A tryptophan on one of the target's helices is the landmark of this site, which stretches past polar and charged side chains onto neighboring strands. The target is the large polyvalent protein associated domain-containing protein from Nitrosomonas, possibly a single domain of it, and the binder is a helical miniprotein of 73 residues.

Target sequence: MEKKLSPHAAAAQAIRSELKKLGVKAKVTSERFSMGNAVTVYLEDINPAMMEAIKEITSKYQFGTFRAMEDYYDMNNVIHDIPQVKYVHVSNRPSAAMKDKISQALMATKYPGFDTAQPWEVSELVHNYFRNEQFWKEHLAA

Starting design: SPKLRERLENTFEELLNAVYNNISNADELREYAERNIKKFMDDDDDDDDEDEIRDAIEQLRKLVKHLLKRFEQ

The two are predicted to dock like this:
Amino acid sequence: MEKKLSPHAAAAQAIRSELKKLGVKAKVTSERFSMGNAVTVYLEDINPAMMEAIKEITSKYQFGTFRAMEDYYDMNNVIHDIPQVKYVHVSNRPSAAMKDKISQALMATKYPGFDTAQPWEVSELVHNYFRNEQFWKEHLAA
Amino acid sequence: SPKLRERLENTFEELLNAVYNNISNADELREYAERNIKKFMDDDDDDDDEDEIRDAIEQLRKLVKHLLKRFEQ
Repeated sequence: MEKKLSPHAAAAQAIRSELKKLGVKAKVTSERFSMGNAVTVYLEDINPAMMEAIKEITSKYQFGTFRAMEDYYDMNNVIHDIPQVKYVHVSNRPSAAMKDKISQALMATKYPGFDTAQPWEVSELVHNYFRNEQFWKEHLAA
Repeated sequence: SPKLRERLENTFEELLNAVYNNISNADELREYAERNIKKFMDDDDDDDDEDEIRDAIEQLRKLVKHLLKRFEQ
């Protein structure tokens, strides 16, 4: 008897398959919690344009979105033929080398307050530049 | 501690990615942040100093408070 995957495990497996076809190295996890389930896609050093392509693929596996004005989760993307989950999260992280490049560029431009920023402020600033397409073209493209 | 700093950085990155890539409202952010802070606390190591853990959680709460401003208009 073959074991049938849970919806979140099946969605994770389908996402892994799609990203492999795109040539993207990714770690994909899934979990269930009291208010739903999720699939998380972990990426490293992916440029902003490729991030948009990945998000277009992964969004297919989320069956709804939260409607802030109406204060409810709207199941507005149900697709019966594929495994879907309540939340699909994409996480794109700079490597240590990439963080060093971004930090060095910010120090070289004498970005205001960088030398006195708290740890959370530094992380946010580095992340914002990491996701900025123009900054990638100027400083991060190999 | 180097391990604690690495855990904190990882949690910062998850919160930042959530806001900029995945989450569209304050209630989702509060829920996601609560889960990630709980995971941070539950991944406790016997070597971790209680004062360092408390400081790290304070940094996480400061980031969450800052990110919530994005949705509170």

At the outset, binder helix 1 runs along the target's W120 helix and the strand carrying S91 to R93. Helix 3 also meets W120, while helix 2 reaches target F66 and H89. All structures and effects on binding here are computed, reflecting a model's assessment of the interface rather than measurement.

## Step 1: E9S and D27W

With E9S and D27W, the binder ranks far worse than the start. Serine gives up the charge that pairs binder E9 with target K99, and tryptophan adds bulk where binder D27 sits near the like-charged target D71. The variant cannot be placed reliably, so the cause stays open.

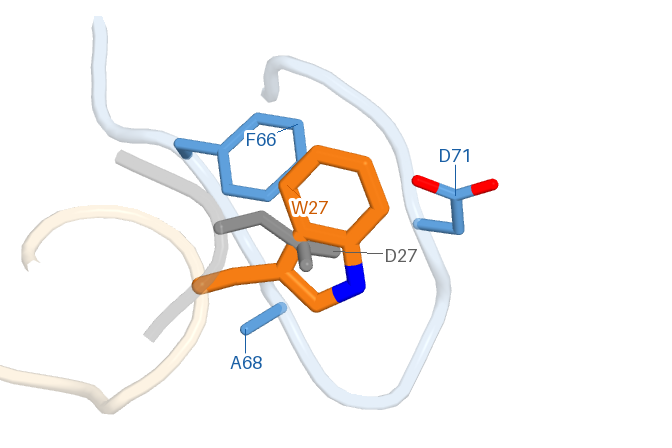
D27W near target F66, A68 and D71, with the old side chain gray, the new one orange and target residues blue. Here and below, any dashes link polar atoms that lie close in one sampled model; the text counts only contacts that most of the models share.

## Step 2: L16K and E28K

L16K and E28K sharply reduce predicted binding. Binder L16 lies against target S123, E124 and H127, and binder E28 against target F66. No dependable pose emerges, but burying a charge in the leucine's place is plausibly costly, even beside a glutamate.

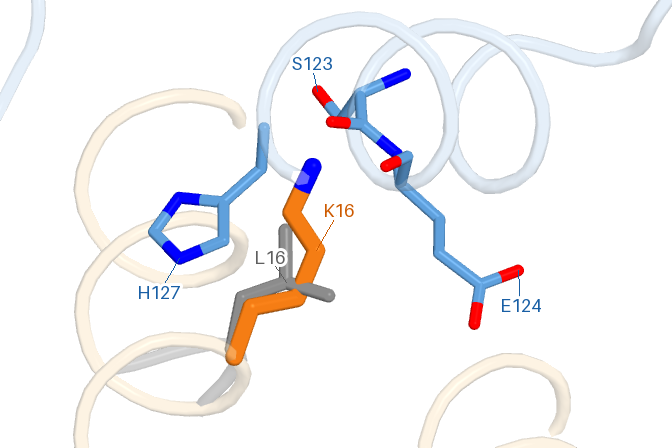
L16K laid onto the earlier pose, with target S123, E124 and H127.

## Step 3: Y20Q and Y32H

The pair Y20Q and Y32H is computed to be strongly unfavorable. Binder Y20 hydrogen-bonds to target E124 and N128 while resting on H127 and R131. Glutamine bonds to H127 and R131 instead, and binder H32 lacks the tyrosine's contact with target H89. The new bonds apparently cannot replace aromatic packing, though hydrogen bonds elsewhere on helix 1 also disappear.

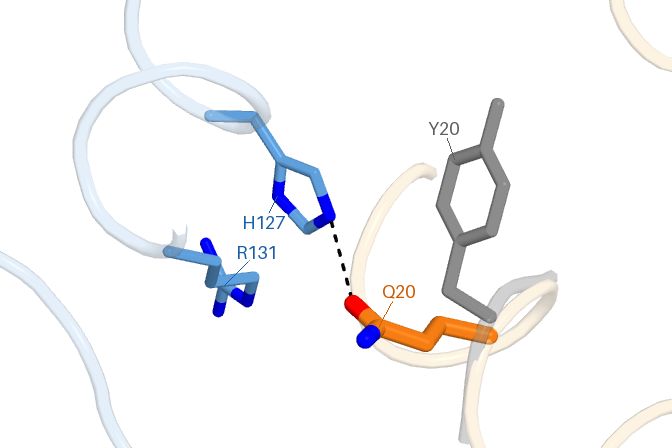
Y20Q with target H127 and R131, the old binder laid onto the new pose.

## Step 4: D27A and E28P

Predicted affinity is much lower with D27A and E28P. Alanine removes the like charge near target D71, both new residues touch target F66, and proline also reaches target Y87. These contacts do not explain the loss; proline, lacking a backbone amide hydrogen, may destabilize helix 2.

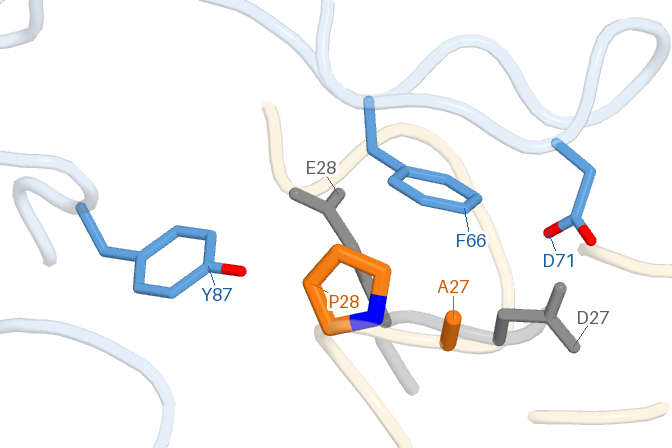
D27A and E28P beside target F66, D71 and Y87.

## Step 5: N17S and R35H

The design carrying N17S and R35H ranks far worse. Binder N17 fits against target S91 and N92 and hydrogen-bonds to the N92 backbone, whereas serine only grazes the strand. Binder H35 loses the arginine's contact with target F33. Both replacements may simply be too short.

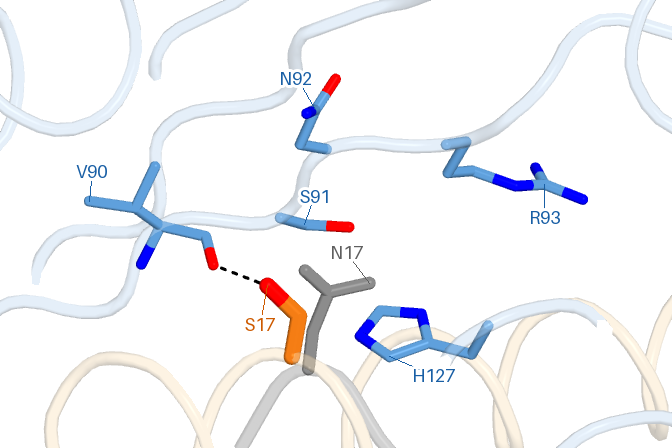
N17S with target V90, S91, N92 and H127.

## Step 6: F12Y and L16S

Combining F12Y with L16S greatly lowers predicted affinity and leaves the pose uncertain. Binder F12 nestles against target P119, W120 and S123, with binder L16 one turn along. Adding a hydroxyl to one and shrinking the other to serine probably erodes a shared hydrophobic patch.

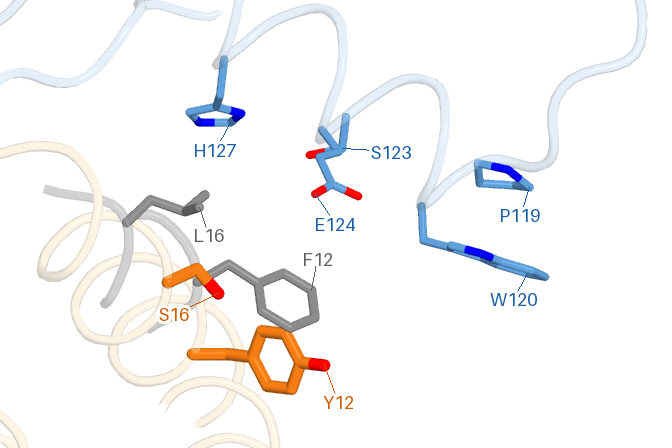
F12Y and L16S facing target P119, W120, S123, E124 and H127.

## Step 7: N21E and Q59W

N21E and Q59W are computed to be highly unfavorable. Glutamate could in principle pair with target K55, which binder N21 touches, but no reliable structure supports this. Binder Q59 hydrogen-bonds to target Q118 and the W120 backbone, an arrangement a bulky indole is unlikely to reproduce.

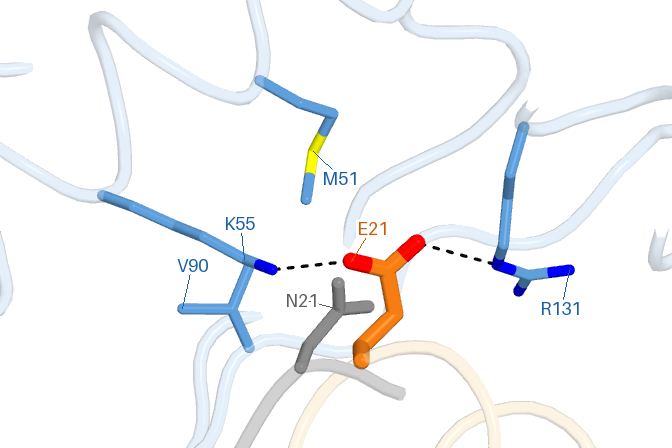
N21E among target M51, K55, V90 and R131.

## Step 8: E9Y and F12I

Predicted binding is reduced by E9Y and F12I. Tyrosine trades the salt bridge to target K99 for a glancing contact with S123. Isoleucine still meets target P119 and W120 but misses S123, and binder Q59 loses its bond to the W120 backbone. Keeping position 12 hydrophobic may limit the damage.

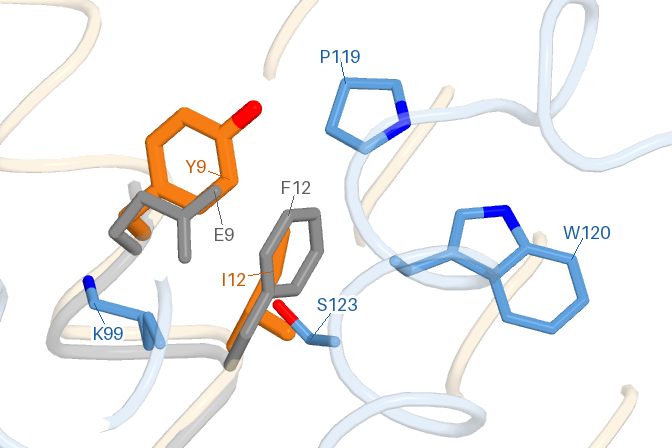
E9Y and F12I with target K99, P119, W120 and S123.

## Step 9: E9D and L16Q

E9D with L16Q ranks far worse, and the model finds no convincing placement. Aspartate keeps the charge facing target K99 but shortens its reach. Glutamine, like lysine and serine before it, makes binder position 16 polar, suggesting that this spot prefers a hydrocarbon.

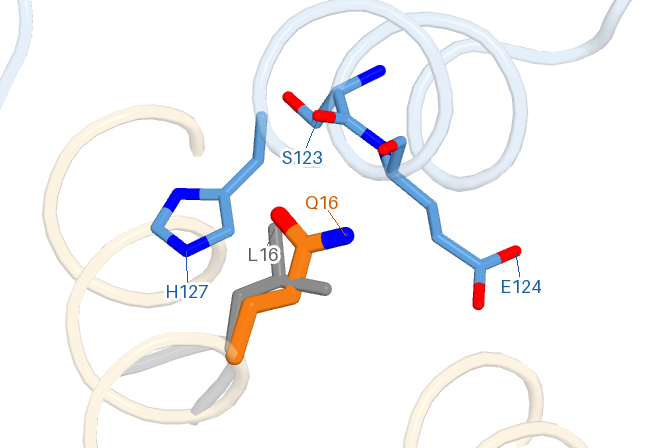
L16Q laid onto the earlier pose, against target S123, E124 and H127.

## Step 10: N21L and H66W

After N21L and H66W, predicted affinity is far lower. Leucine removes a polar amide beside target K55. Binder H66 leans on target W120 and hydrogen-bonds to E124, and tryptophan may be too large for that niche, although the new geometry is unresolved.

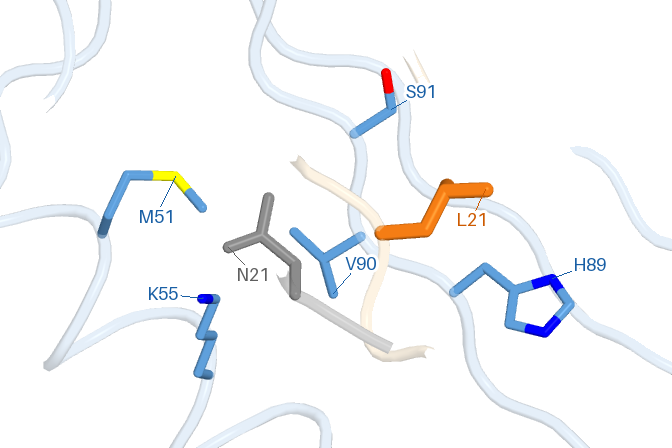
N21L near target M51, K55, H89 and V90.

## Step 11: N17Q and L67F

N17Q and L67F markedly reduce predicted binding, with no trustworthy pose. An extra methylene could displace the binder amide that bonds to the target N92 backbone. Alternatively, phenylalanine could crowd a position where binder L67 only brushes target E124.

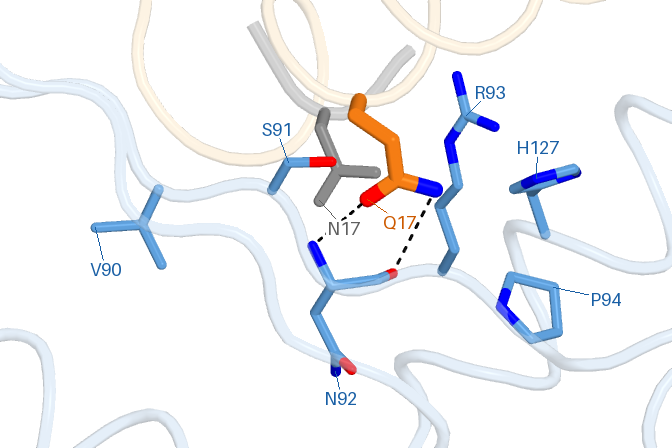
N17Q beside target S91, N92, R93 and H127.

## Step 12: E13D and E28Q

E13D and E28Q improve predicted binding. Binder E13 lies across target R93 and P94; the shorter aspartate keeps the hydrogen bond to H127, packs against that ring and takes over from binder E9 as the salt-bridge partner of K99. Binder Q28 no longer rests on target F66. Binder N17 gains contacts with target R93 and R131, while binder N10 and E14 lose hydrogen bonds.

Aspartate's fit between K99 and H127 is a plausible cause, but neither edit is tested alone. Both carry forward in the best design so far.

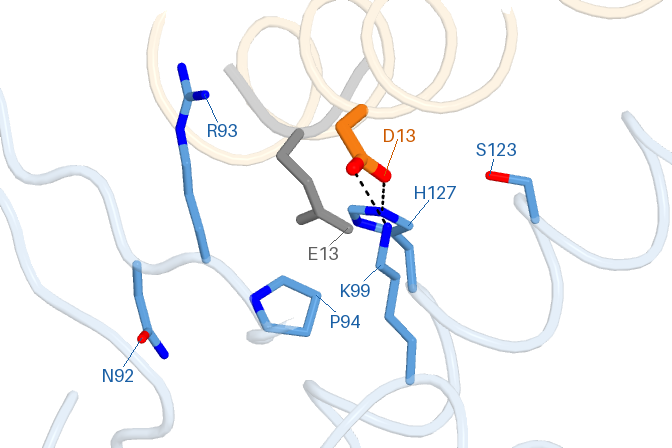
E13D among target R93, P94, K99 and H127.

## Step 13: D13T and N22T

D13T and N22T rank far worse than the best design so far. Threonine cannot form binder D13's salt bridge to target K99, whereas binder N22 has only a faint contact with H89 to lose. The pose is uncertain, and two β-branched residues may also weaken helix 1.

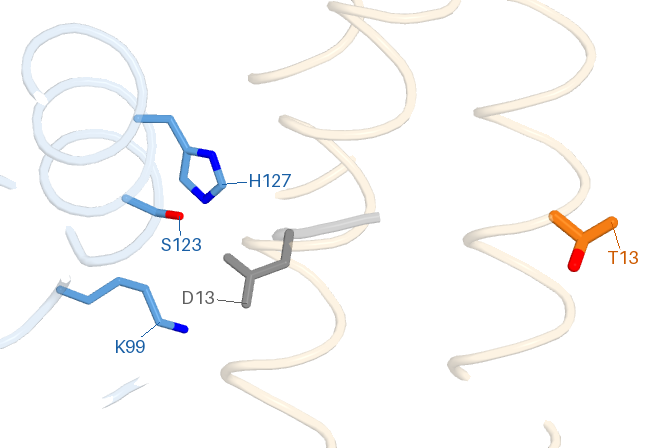
D13T laid onto the earlier pose, with target K99, S123 and H127.

## Step 14: N17K and H66S

Together, N17K and H66S are computed to be very unfavorable. Lysine brings positive charge to where binder N17 meets target R93 and R131, and serine removes the ring lying against target W120 and E124. Repulsion and lost packing are reasonable guesses in the absence of a dependable structure.

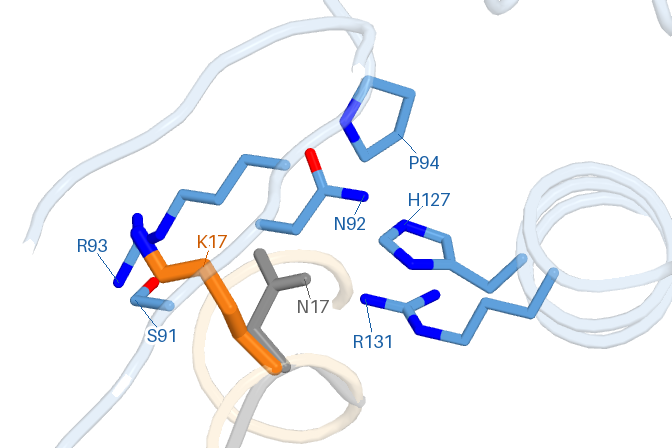
N17K laid onto the earlier pose, near target N92, R93 and R131.

## Step 15: F12L and D13Y

Predicted affinity is lower with F12L and D13Y. Leucine keeps target W120 and S123 but loses P119. Tyrosine spreads over target R93, P94, K99, S123 and H127 without aspartate's salt bridge or hydrogen bond. Broader coverage seems not to compensate, even with binder E9 pairing with K99 again.

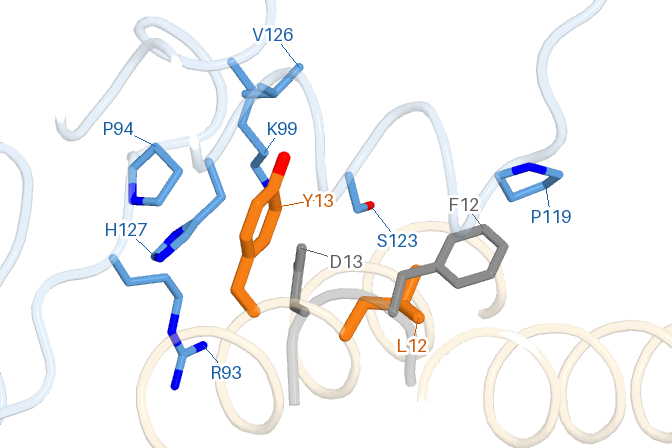
F12L and D13Y with target R93, K99, P119, S123 and H127.

## Step 16: F12E and N17Q

F12E and N17Q reduce predicted binding steeply. Glutamate hydrogen-bonds to target S123 but abandons the packing on P119 and W120, and binder Q59 and H66 also lose contacts. Glutamine leaves target R93 and R131 yet reaches the N92 backbone. Charge in the hydrophobic patch is a likely liability, though the edits are not separated.

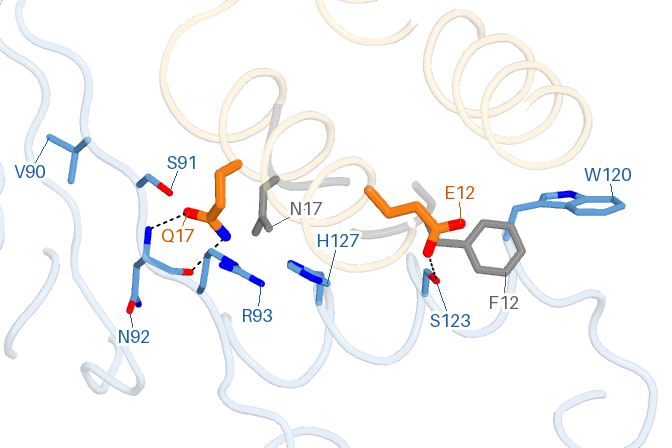
F12E and N17Q with target S91, N92, W120 and S123.

## Step 17: Y20F and Q59K

The variant with Y20F and Q59K ranks far worse and has no well-defined pose. Phenylalanine lacks the hydroxyl that bonds to target N128, and lysine replaces the amide that bonds to the target W120 backbone. Either loss could matter.

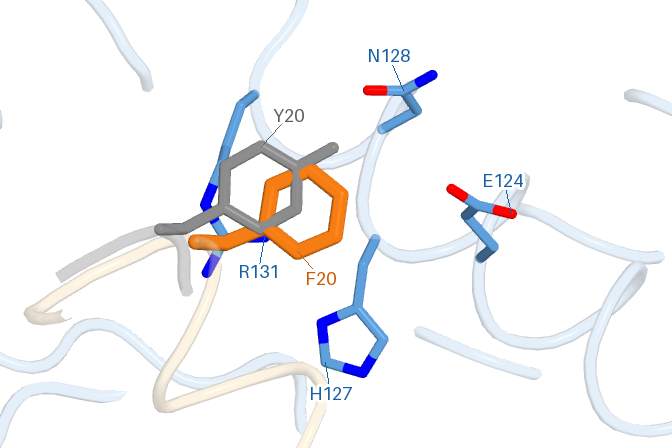
Y20F beside target E124, H127, N128 and R131.

## Step 18: L16M and Y20W

L16M and Y20W give a much lower predicted affinity. Methionine keeps target E124 and H127 but loses S123, tryptophan retains the N128 bond and R131 packing, and binder N17 lets go of target R93 and R131. These modest changes hardly explain so large a drop; exact shape may count here.

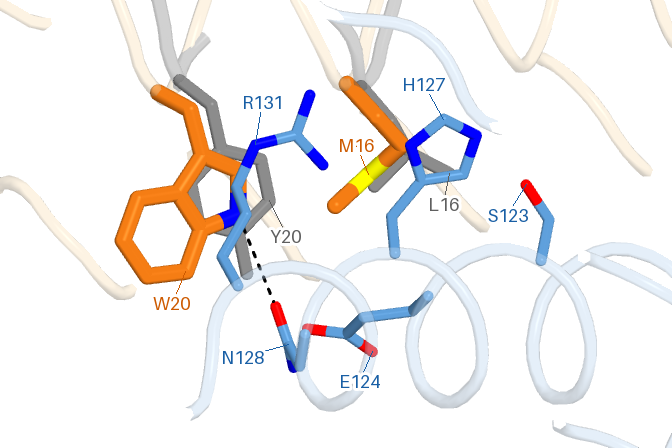
L16M and Y20W along target S123, E124, H127, N128 and R131.

## Step 19: R7L and N10F

R7L and N10F are computed to be favorable, and both are kept. Binder position 7 has no lasting target contact before or after. Phenylalanine settles against target R93, where binder N10 had become disengaged. Binder D13 adds a salt bridge to R93 as binder E14 loses its own, binder E9 regains K99, and binder N17 leaves R93 and R131. An aromatic face suits arginine and may explain the gain, but leucine could contribute through the binder's fold.

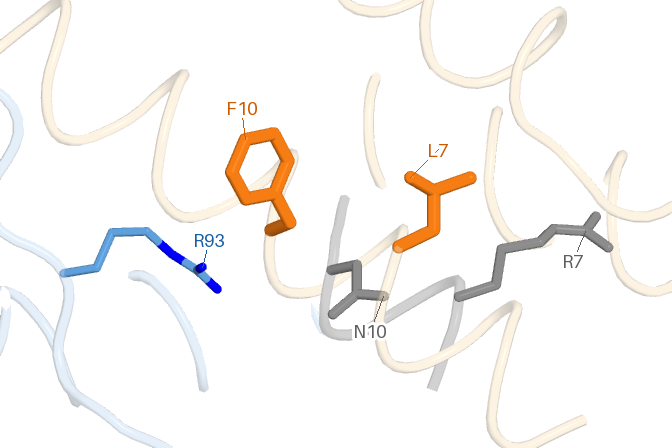
R7L and N10F with target R93.

## What the target wants

The best design overall carries R7L, N10F, E13D and E28Q. It ranks far better than the start, and its interface is predicted with confidence.

Final design: SPKLRELLEFTFDELLNAVYNNISNADQLREYAERNIKKFMDDDDDDDDEDEIRDAIEQLRKLVKHLLKRFEQ

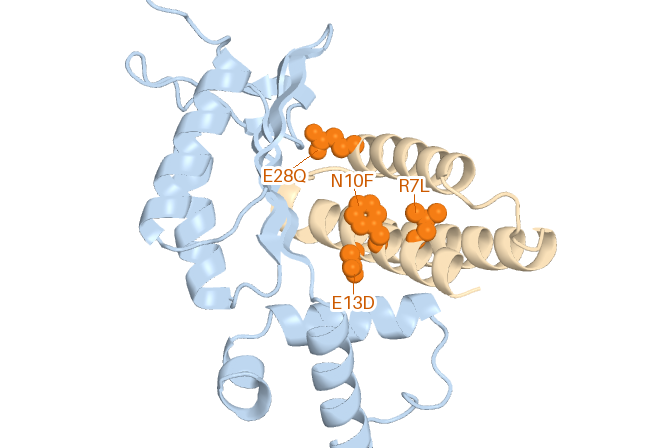
The final complex, with the target pale blue, the binder pale orange and side chains that differ from the start as orange spheres.

Because the edits come in pairs, preferences at single positions are inferences. The predictions favor a hydrophobic center of binder F12 and L16 against the target helix from P119 to H127. Beside it, they favor a short acid at binder position 13, linking target R93, K99 and H127, and an aromatic ring at position 10 against R93.

Around this center, the favored binder residues combine packing with hydrogen bonds: N17 to the target N92 backbone, Y20 to N128, Q59 to the W120 backbone and H66 to E124. The predictions argue against polar or charged replacements at binder positions 12 and 16, removing the acid at 13, and proline in helix 2. Even conservative swaps at 12, 16, 17 and 20 appear only in designs that rank worse, so the modelled site seems to ask for side-chain length and shape as well as chemical class.